# Side-chain chemistry at a minibinder interface with an integrase-like protein

The site on this integrase-like protein from Victivallis mixes aliphatic and aromatic helix surfaces with charged side chains and exposed loop backbone. A binder must cover the nonpolar parts while compensating for any water it strips from the polar ones. The starting design has 66 residues, arranged as two helices joined by a loop.

Target sequence: MQIDVEKLNLSLEMLRKLLALQNLPETERYIHLSKIFQDAEKFQVFHSRRHCKAHERALRWGREYHEYLQKHLAAGLRLKTARTAARRDFIAAHPRPKNADDLIRADEFPGLSAPSLRQYHMAYLESLQ

Starting binder: LSLKQLLRILEALNDLLDVAYHLYKVAYGEIPDENYNHLSKDEIRQIIIDKAKIVQKKIERIKEEN

A model of the two together, with the target as the first chain:
Amino acid sequence: MQIDVEKLNLSLEMLRKLLALQNLPETERYIHLSKIFQDAEKFQVFHSRRHCKAHERALRWGREYHEYLQKHLAAGLRLKTARTAARRDFIAAHPRPKNADDLIRADEFPGLSAPSLRQYHMAYLESLQ
Amino acid sequence: LSLKQLLRILEALNDLLDVAYHLYKVAYGEIPDENYNHLSKDEIRQIIIDKAKIVQKKIERIKEEN
């Protein structure tokens, strides 16, 4: 396995720039953040990896919700009621972490709202076609 | 540094940049994220800084492992 030294160096430079934000007035931080991420996109530092991971999460959560929904429909619930019951099942399966460890993946916790679950569900159904 | 250490460092950096970019887009209204919609832009930016600090410590620990 080969390491991409140019990508590593760019990523280290972006870490340094992110850390330097703490030394800037609040009004200047967003401008510097935008420059950091413009450069990251230009040099494709995380372009492919970011998209794939977010999509994989949405598909996984969408499949889970679909299974809950199918369970309630099979039990005879009407669609609107079955969606509410499936959302309840999904929420029960995803308790919000009390003390997220030092993981940087806090955004891997699903949205629990009905619109979020519908978005995940539609992504899953689309992937089947 | 060994190849294994460098790959672990690169993985940690990619994870940081992935979440930082997501939070940047949330803070500036480009995407919704209900996990963060109660936070101000300043609070979200501070979360980005705090995650960068965690990754810096992780990188230093990886370097010290030989």

Every verdict on binding comes from a computed assessment of a modelled structure, and nothing is measured. Each mutant is built on the best design so far and compared with it, and its mutation is kept only if it ranks higher.

## The helix faces and the N-terminus

L13V shortens a leucine in binder helix 1 that lies against target Ser11, Leu12 and Leu15. Predicted binding is essentially unchanged. Valine still reaches Ser11 and Leu15, and new contacts form around target Ile104, so the Leu12 contact may be dispensable or offset elsewhere.

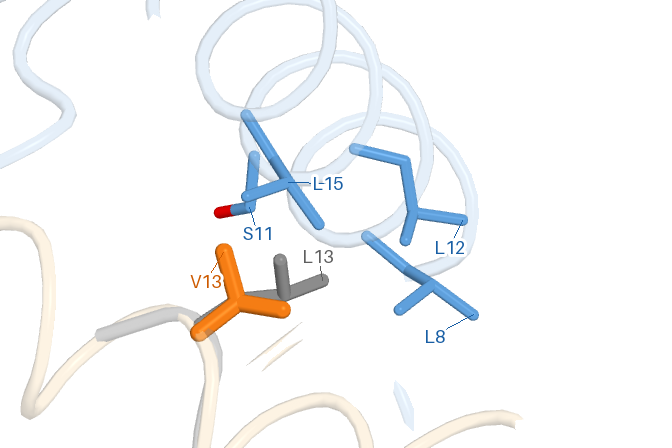
L13V, with the old side chain gray, the new one orange, and target Leu8, Ser11, Leu12 and Leu15 blue. The close-ups each come from a single predicted structure, whose polar contacts are dashed; the text counts only contacts that most of the models share.

Y21F removes the hydroxyl from a helix 1 tyrosine that touches target Phe37, Glu41 and Phe46 and hydrogen-bonds to Glu41. The mutant is a poorer predicted binder. It cannot be placed reliably on the target, so loss of the hydrogen bond is only a plausible explanation.

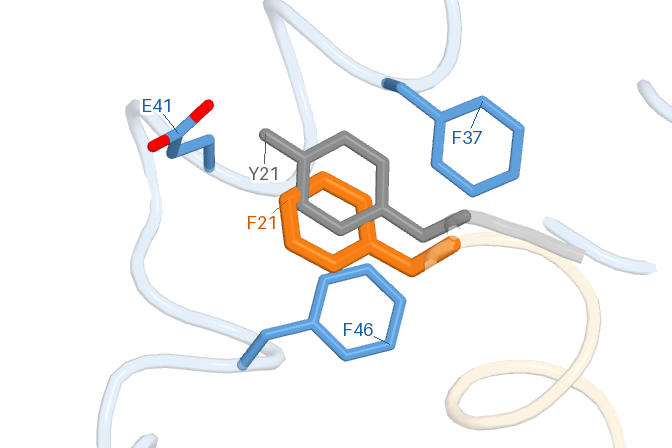
Y21F beside target Phe37, Glu41 and Phe46.

In helix 2, D42A replaces an aspartate that sits against target Glu26, another acid. Predicted binding is stronger, and this becomes the best design so far. Alanine still touches Glu26, probably sparing the complex a repulsion between carboxylates, although binder Glu34 loses its hydrogen bond to target Ser116.

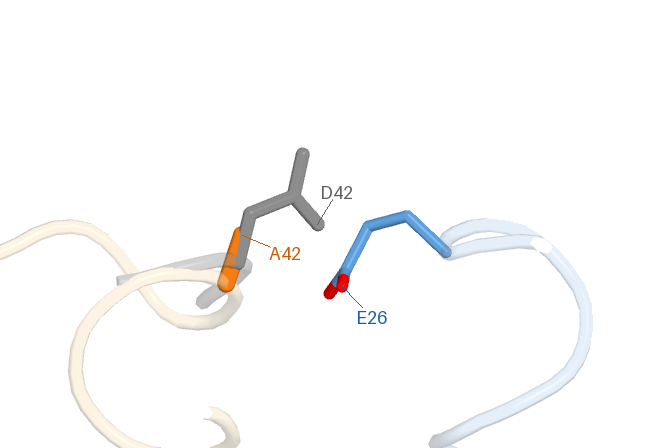
D42A beside target Glu26.

L17Y puts an aromatic ring where a helix 1 leucine meets target Ser11, Met14 and Phe46. The mutant ranks about level. Tyrosine keeps Met14 and trades the other partners for target Phe37, Ala40 and Phe43, suggesting room for bulk but little reward.

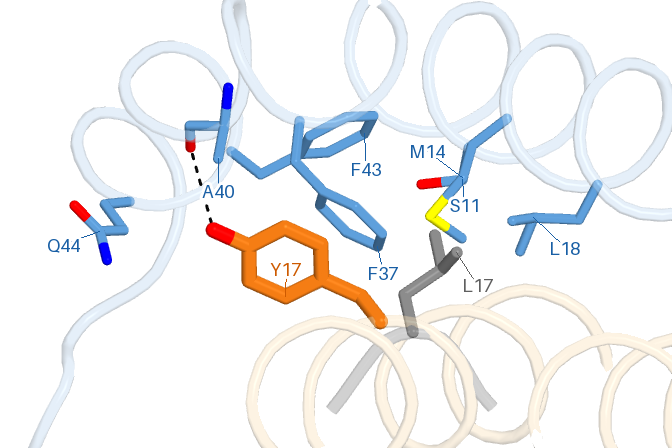
L17Y among target Ser11, Met14, Phe37, Ala40 and Phe43.

D18W exchanges a helix 1 aspartate resting on target Cys52 for tryptophan. It scores far below the best design so far. No dependable bound arrangement emerges, but the large indole may fit poorly beside target Lys53 and Arg57, whose positive charges would suit an acid.

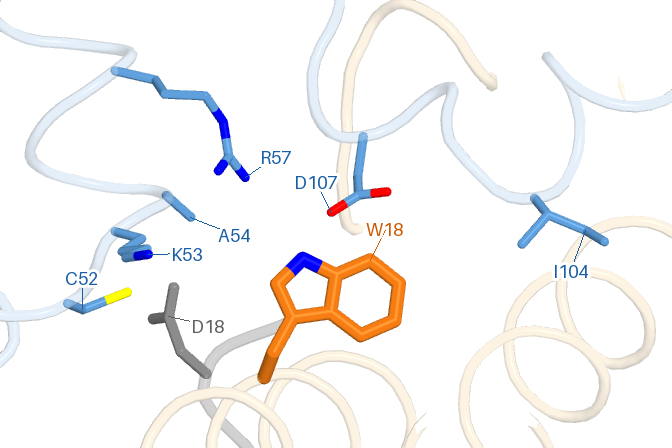
D18W overlaid on the earlier design's pose, near target Cys52, Lys53 and Arg57.

Near the binder's N-terminus, L3S replaces a leucine that contacts target Met1 and Ile3. The mutation is predicted to destabilize the complex. Serine finds no lasting partner, the binder shifts, and its Leu7 and Leu10 lose contacts with target Met1, Ile3 and Leu8. Binder Leu3 probably helps hold this hydrophobic cluster in place.

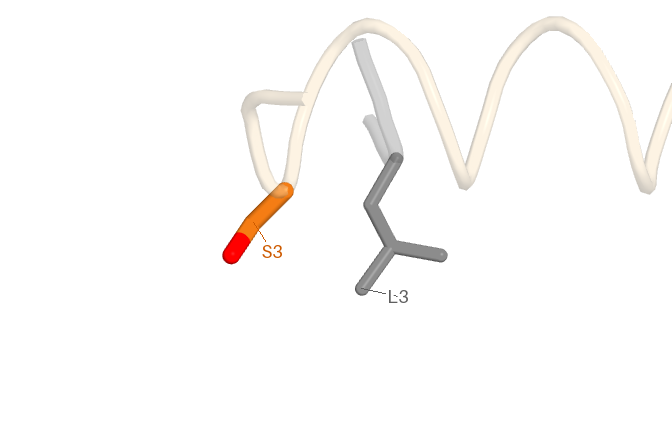
L3S, with the old binder overlaid on the new pose.

## The connecting loop and the helix flanks

N35L alters a binder loop asparagine that hydrogen-bonds to target Arg96 and the backbone of Ala106 and Phe109. Predicted binding stays much the same. Leucine only grazes target Gly111, while binder Lys51 gains target Leu103. The lost bonds may be worth little more than bonds to water.

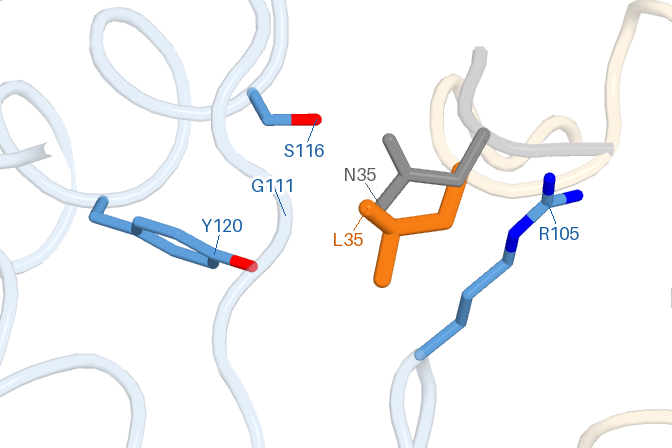
N35L near target Arg105, Gly111, Ser116 and Tyr120, with the old binder overlaid on the new pose.

L17S places a small polar residue where binder Leu17 touches target Ser11, Met14 and Phe46. The ranking hardly moves. Serine contacts target Met14 and Phe43. With both tyrosine and serine tolerated, this position appears undemanding in size and polarity.

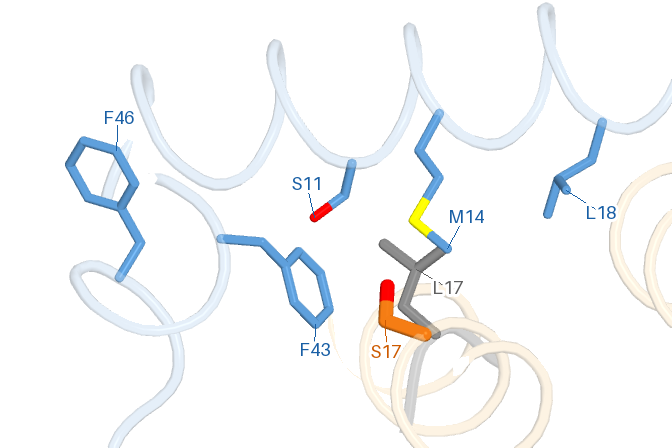
L17S among target Ser11, Met14, Phe43 and Phe46.

N14E adds a charge to helix 1, where asparagine only brushes target Lys7 and Ser11. The mutant is a comparable predicted binder. Glutamate forms a salt bridge with Lys7, but the cost of desolvating and ordering both side chains may cancel the attraction.

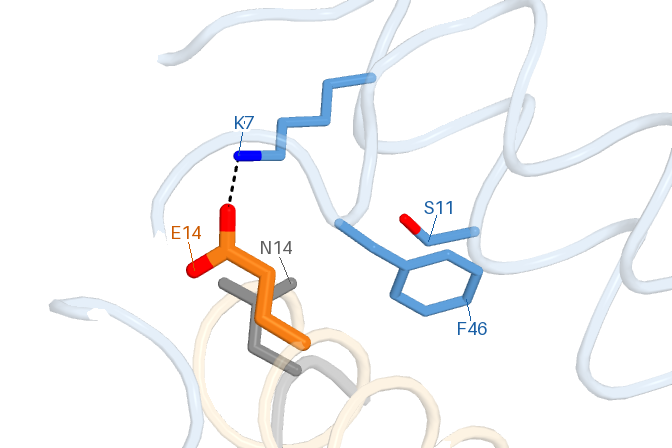
N14E near target Lys7, Ser11 and Phe46.

A42K puts a lysine where the binder's alanine touches target Glu26. It scores level with the best design so far. Lysine lies against Glu26 without forming a salt bridge, which suggests that the earlier gain comes from removing the acid and that a positive charge adds little.

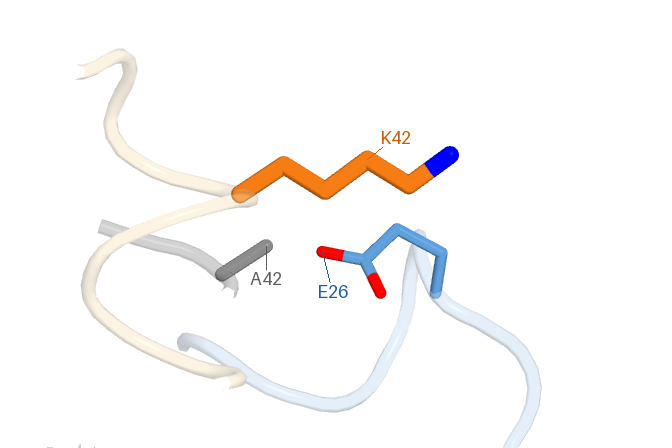
A42K beside target Glu26.

D15Q neutralizes a helix 1 aspartate that forms a salt bridge with target Lys53. The mutant ranks higher, and D15Q is carried forward with D42A. Glutamine makes only glancing contact with target Ile104. Elsewhere, binder Tyr28 gains a hydrogen bond to the backbone of target Tyr30, and binder Ile48 replaces binder Leu16 against target Leu18. The local contacts do not explain the gain.

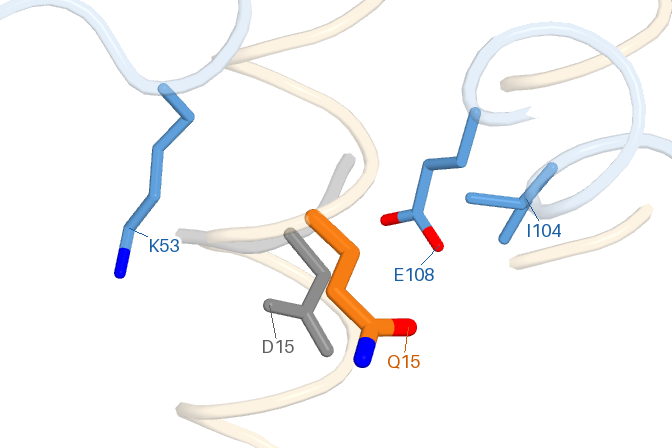
D15Q near target Lys53, Ile104 and Glu108.

Y28A truncates that helix 1 tyrosine, which rests on target Tyr30 and Ser34 besides making the hydrogen bond. Predicted binding holds steady. Alanine scarcely reaches Tyr30, but binder Tyr24 now contacts it and may compensate. The Tyr28 hydrogen bond therefore seems unlikely to account for the benefit of D15Q.

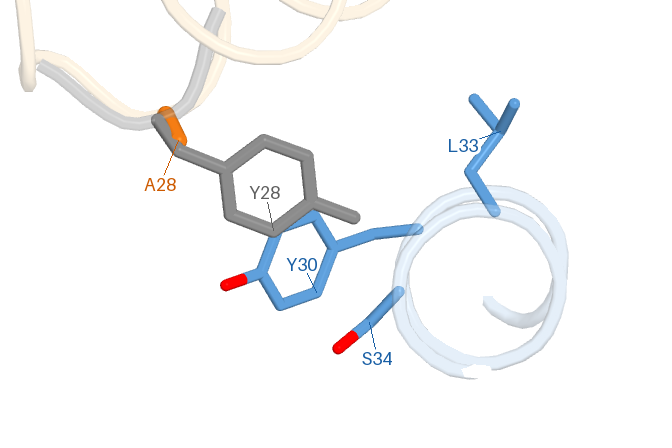
Y28A beside target Tyr30, Leu33 and Ser34.

## The loop facing target Ser113

E34R reverses the charge of a binder loop glutamate that touches target Gly111 and Ser113 and hydrogen-bonds to Ser113 and Ser116. Predicted binding is weaker. Arginine merely skims Ser113, probably because its side chain cannot accept hydrogen bonds as a carboxylate does.

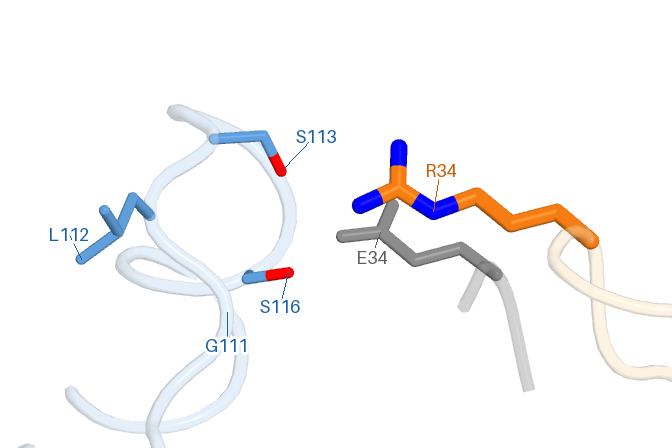
E34R near target Gly111, Leu112, Ser113 and Ser116.

E34K substitutes a slimmer cation for the same serine-bonded glutamate. This mutant also ranks lower. Lysine has no persistent target contact, and the salt bridge between binder Asp18 and target Arg57 disappears. Loss of the acceptor is again the likely cause.

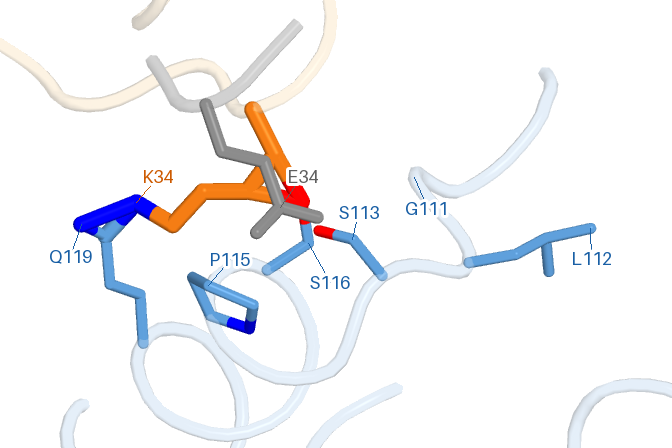
E34K near target Gly111, Ser113, Ser116 and Gln119.

E34I offers a branched hydrocarbon in place of the glutamate's hydrogen bonds to target Ser113 and Ser116. It is a far poorer predicted binder. Its position on the target is uncertain, but because a neutral residue also does badly, positive charge alone seems insufficient to explain the losses here.

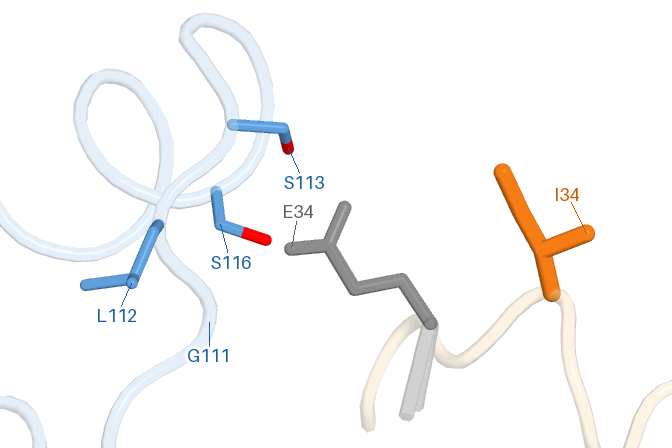
E34I overlaid on the earlier design's pose, near target Gly111, Leu112, Ser113 and Ser116.

## The surface around target Phe37 and Tyr30

Y21M puts a flexible thioether where the binder's tyrosine contacts target Phe37 and Phe46 and hydrogen-bonds to Glu41. Predicted binding is much weaker. Methionine retains only Phe37. Together with the smaller loss for Y21F, on an earlier background, this suggests that ring and hydroxyl both contribute.

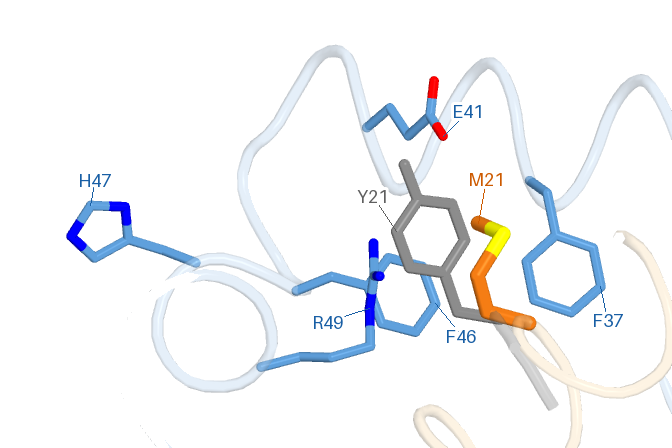
Y21M beside target Phe37, Glu41 and Phe46.

R45V replaces a helix 2 arginine that forms a salt bridge with target Glu26 and lies across Tyr30 and Leu33. The mutation is predicted to stabilize the complex and is kept. Valine sits against target Arg29 and Tyr30, while binder Ala27 and Lys41 take over from binder Tyr28 in contacting Tyr30. A compact, uncharged residue may let the helices settle around that ring and avoid repulsion from Arg29.

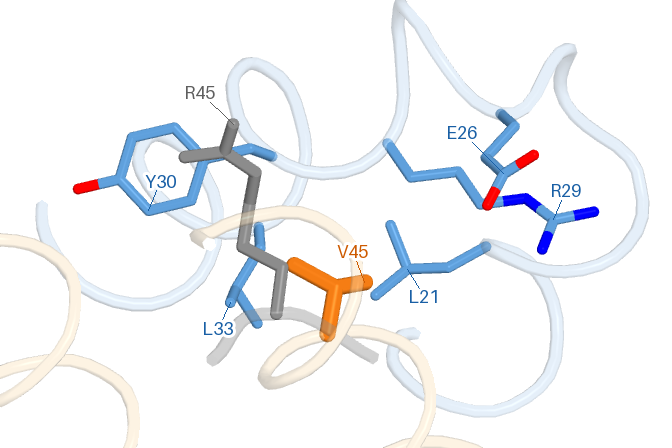
R45V among target Glu26, Arg29, Tyr30 and Leu33.

## The interface as a whole

The best design overall is D15Q/D42A/R45V. It ranks far higher than the start, and its interface is modelled with confidence.

Final binder: LSLKQLLRILEALNQLLDVAYHLYKVAYGEIPDENYNHLSKAEIVQIIIDKAKIVQKKIERIKEEN

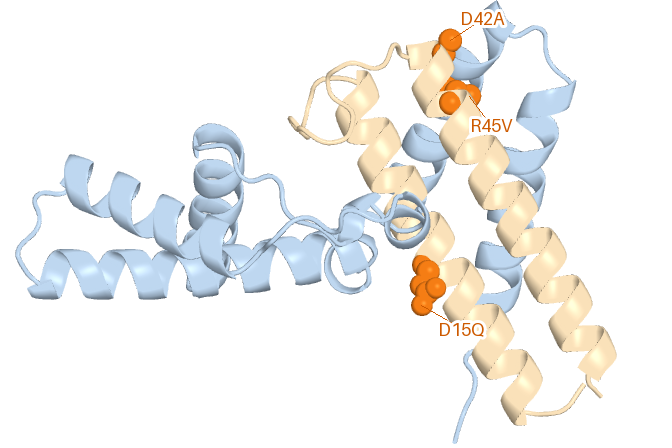
The final complex, with the target pale blue, the binder pale orange, and the D15Q/D42A/R45V side chains as orange spheres.

The predictions favor three anchors on the binder: a hydrophobic Leu3 against target Ile3, a Tyr21 offering its ring to target Phe37 and its hydroxyl to Glu41, and a Glu34 accepting hydrogen bonds around target Ser113. They also favor a non-acidic residue at binder position 42, valine over arginine at 45, and glutamine over aspartate at 15. Binder Leu7, Leu10, Tyr24, Ile48 and Ile49 add nonpolar contacts, though no mutant tests them. Positions 13, 14, 17, 28 and 35 tolerate the substitutions tried.

The predictions disfavor serine at binder position 3, tryptophan at 18, loss of the phenol at 21, and a cationic or aliphatic residue at 34. A modelled salt bridge is by itself a poor guide on this target: adding one at position 14 makes no clear difference, while the mutations that remove those at 15 and 45 strengthen predicted binding.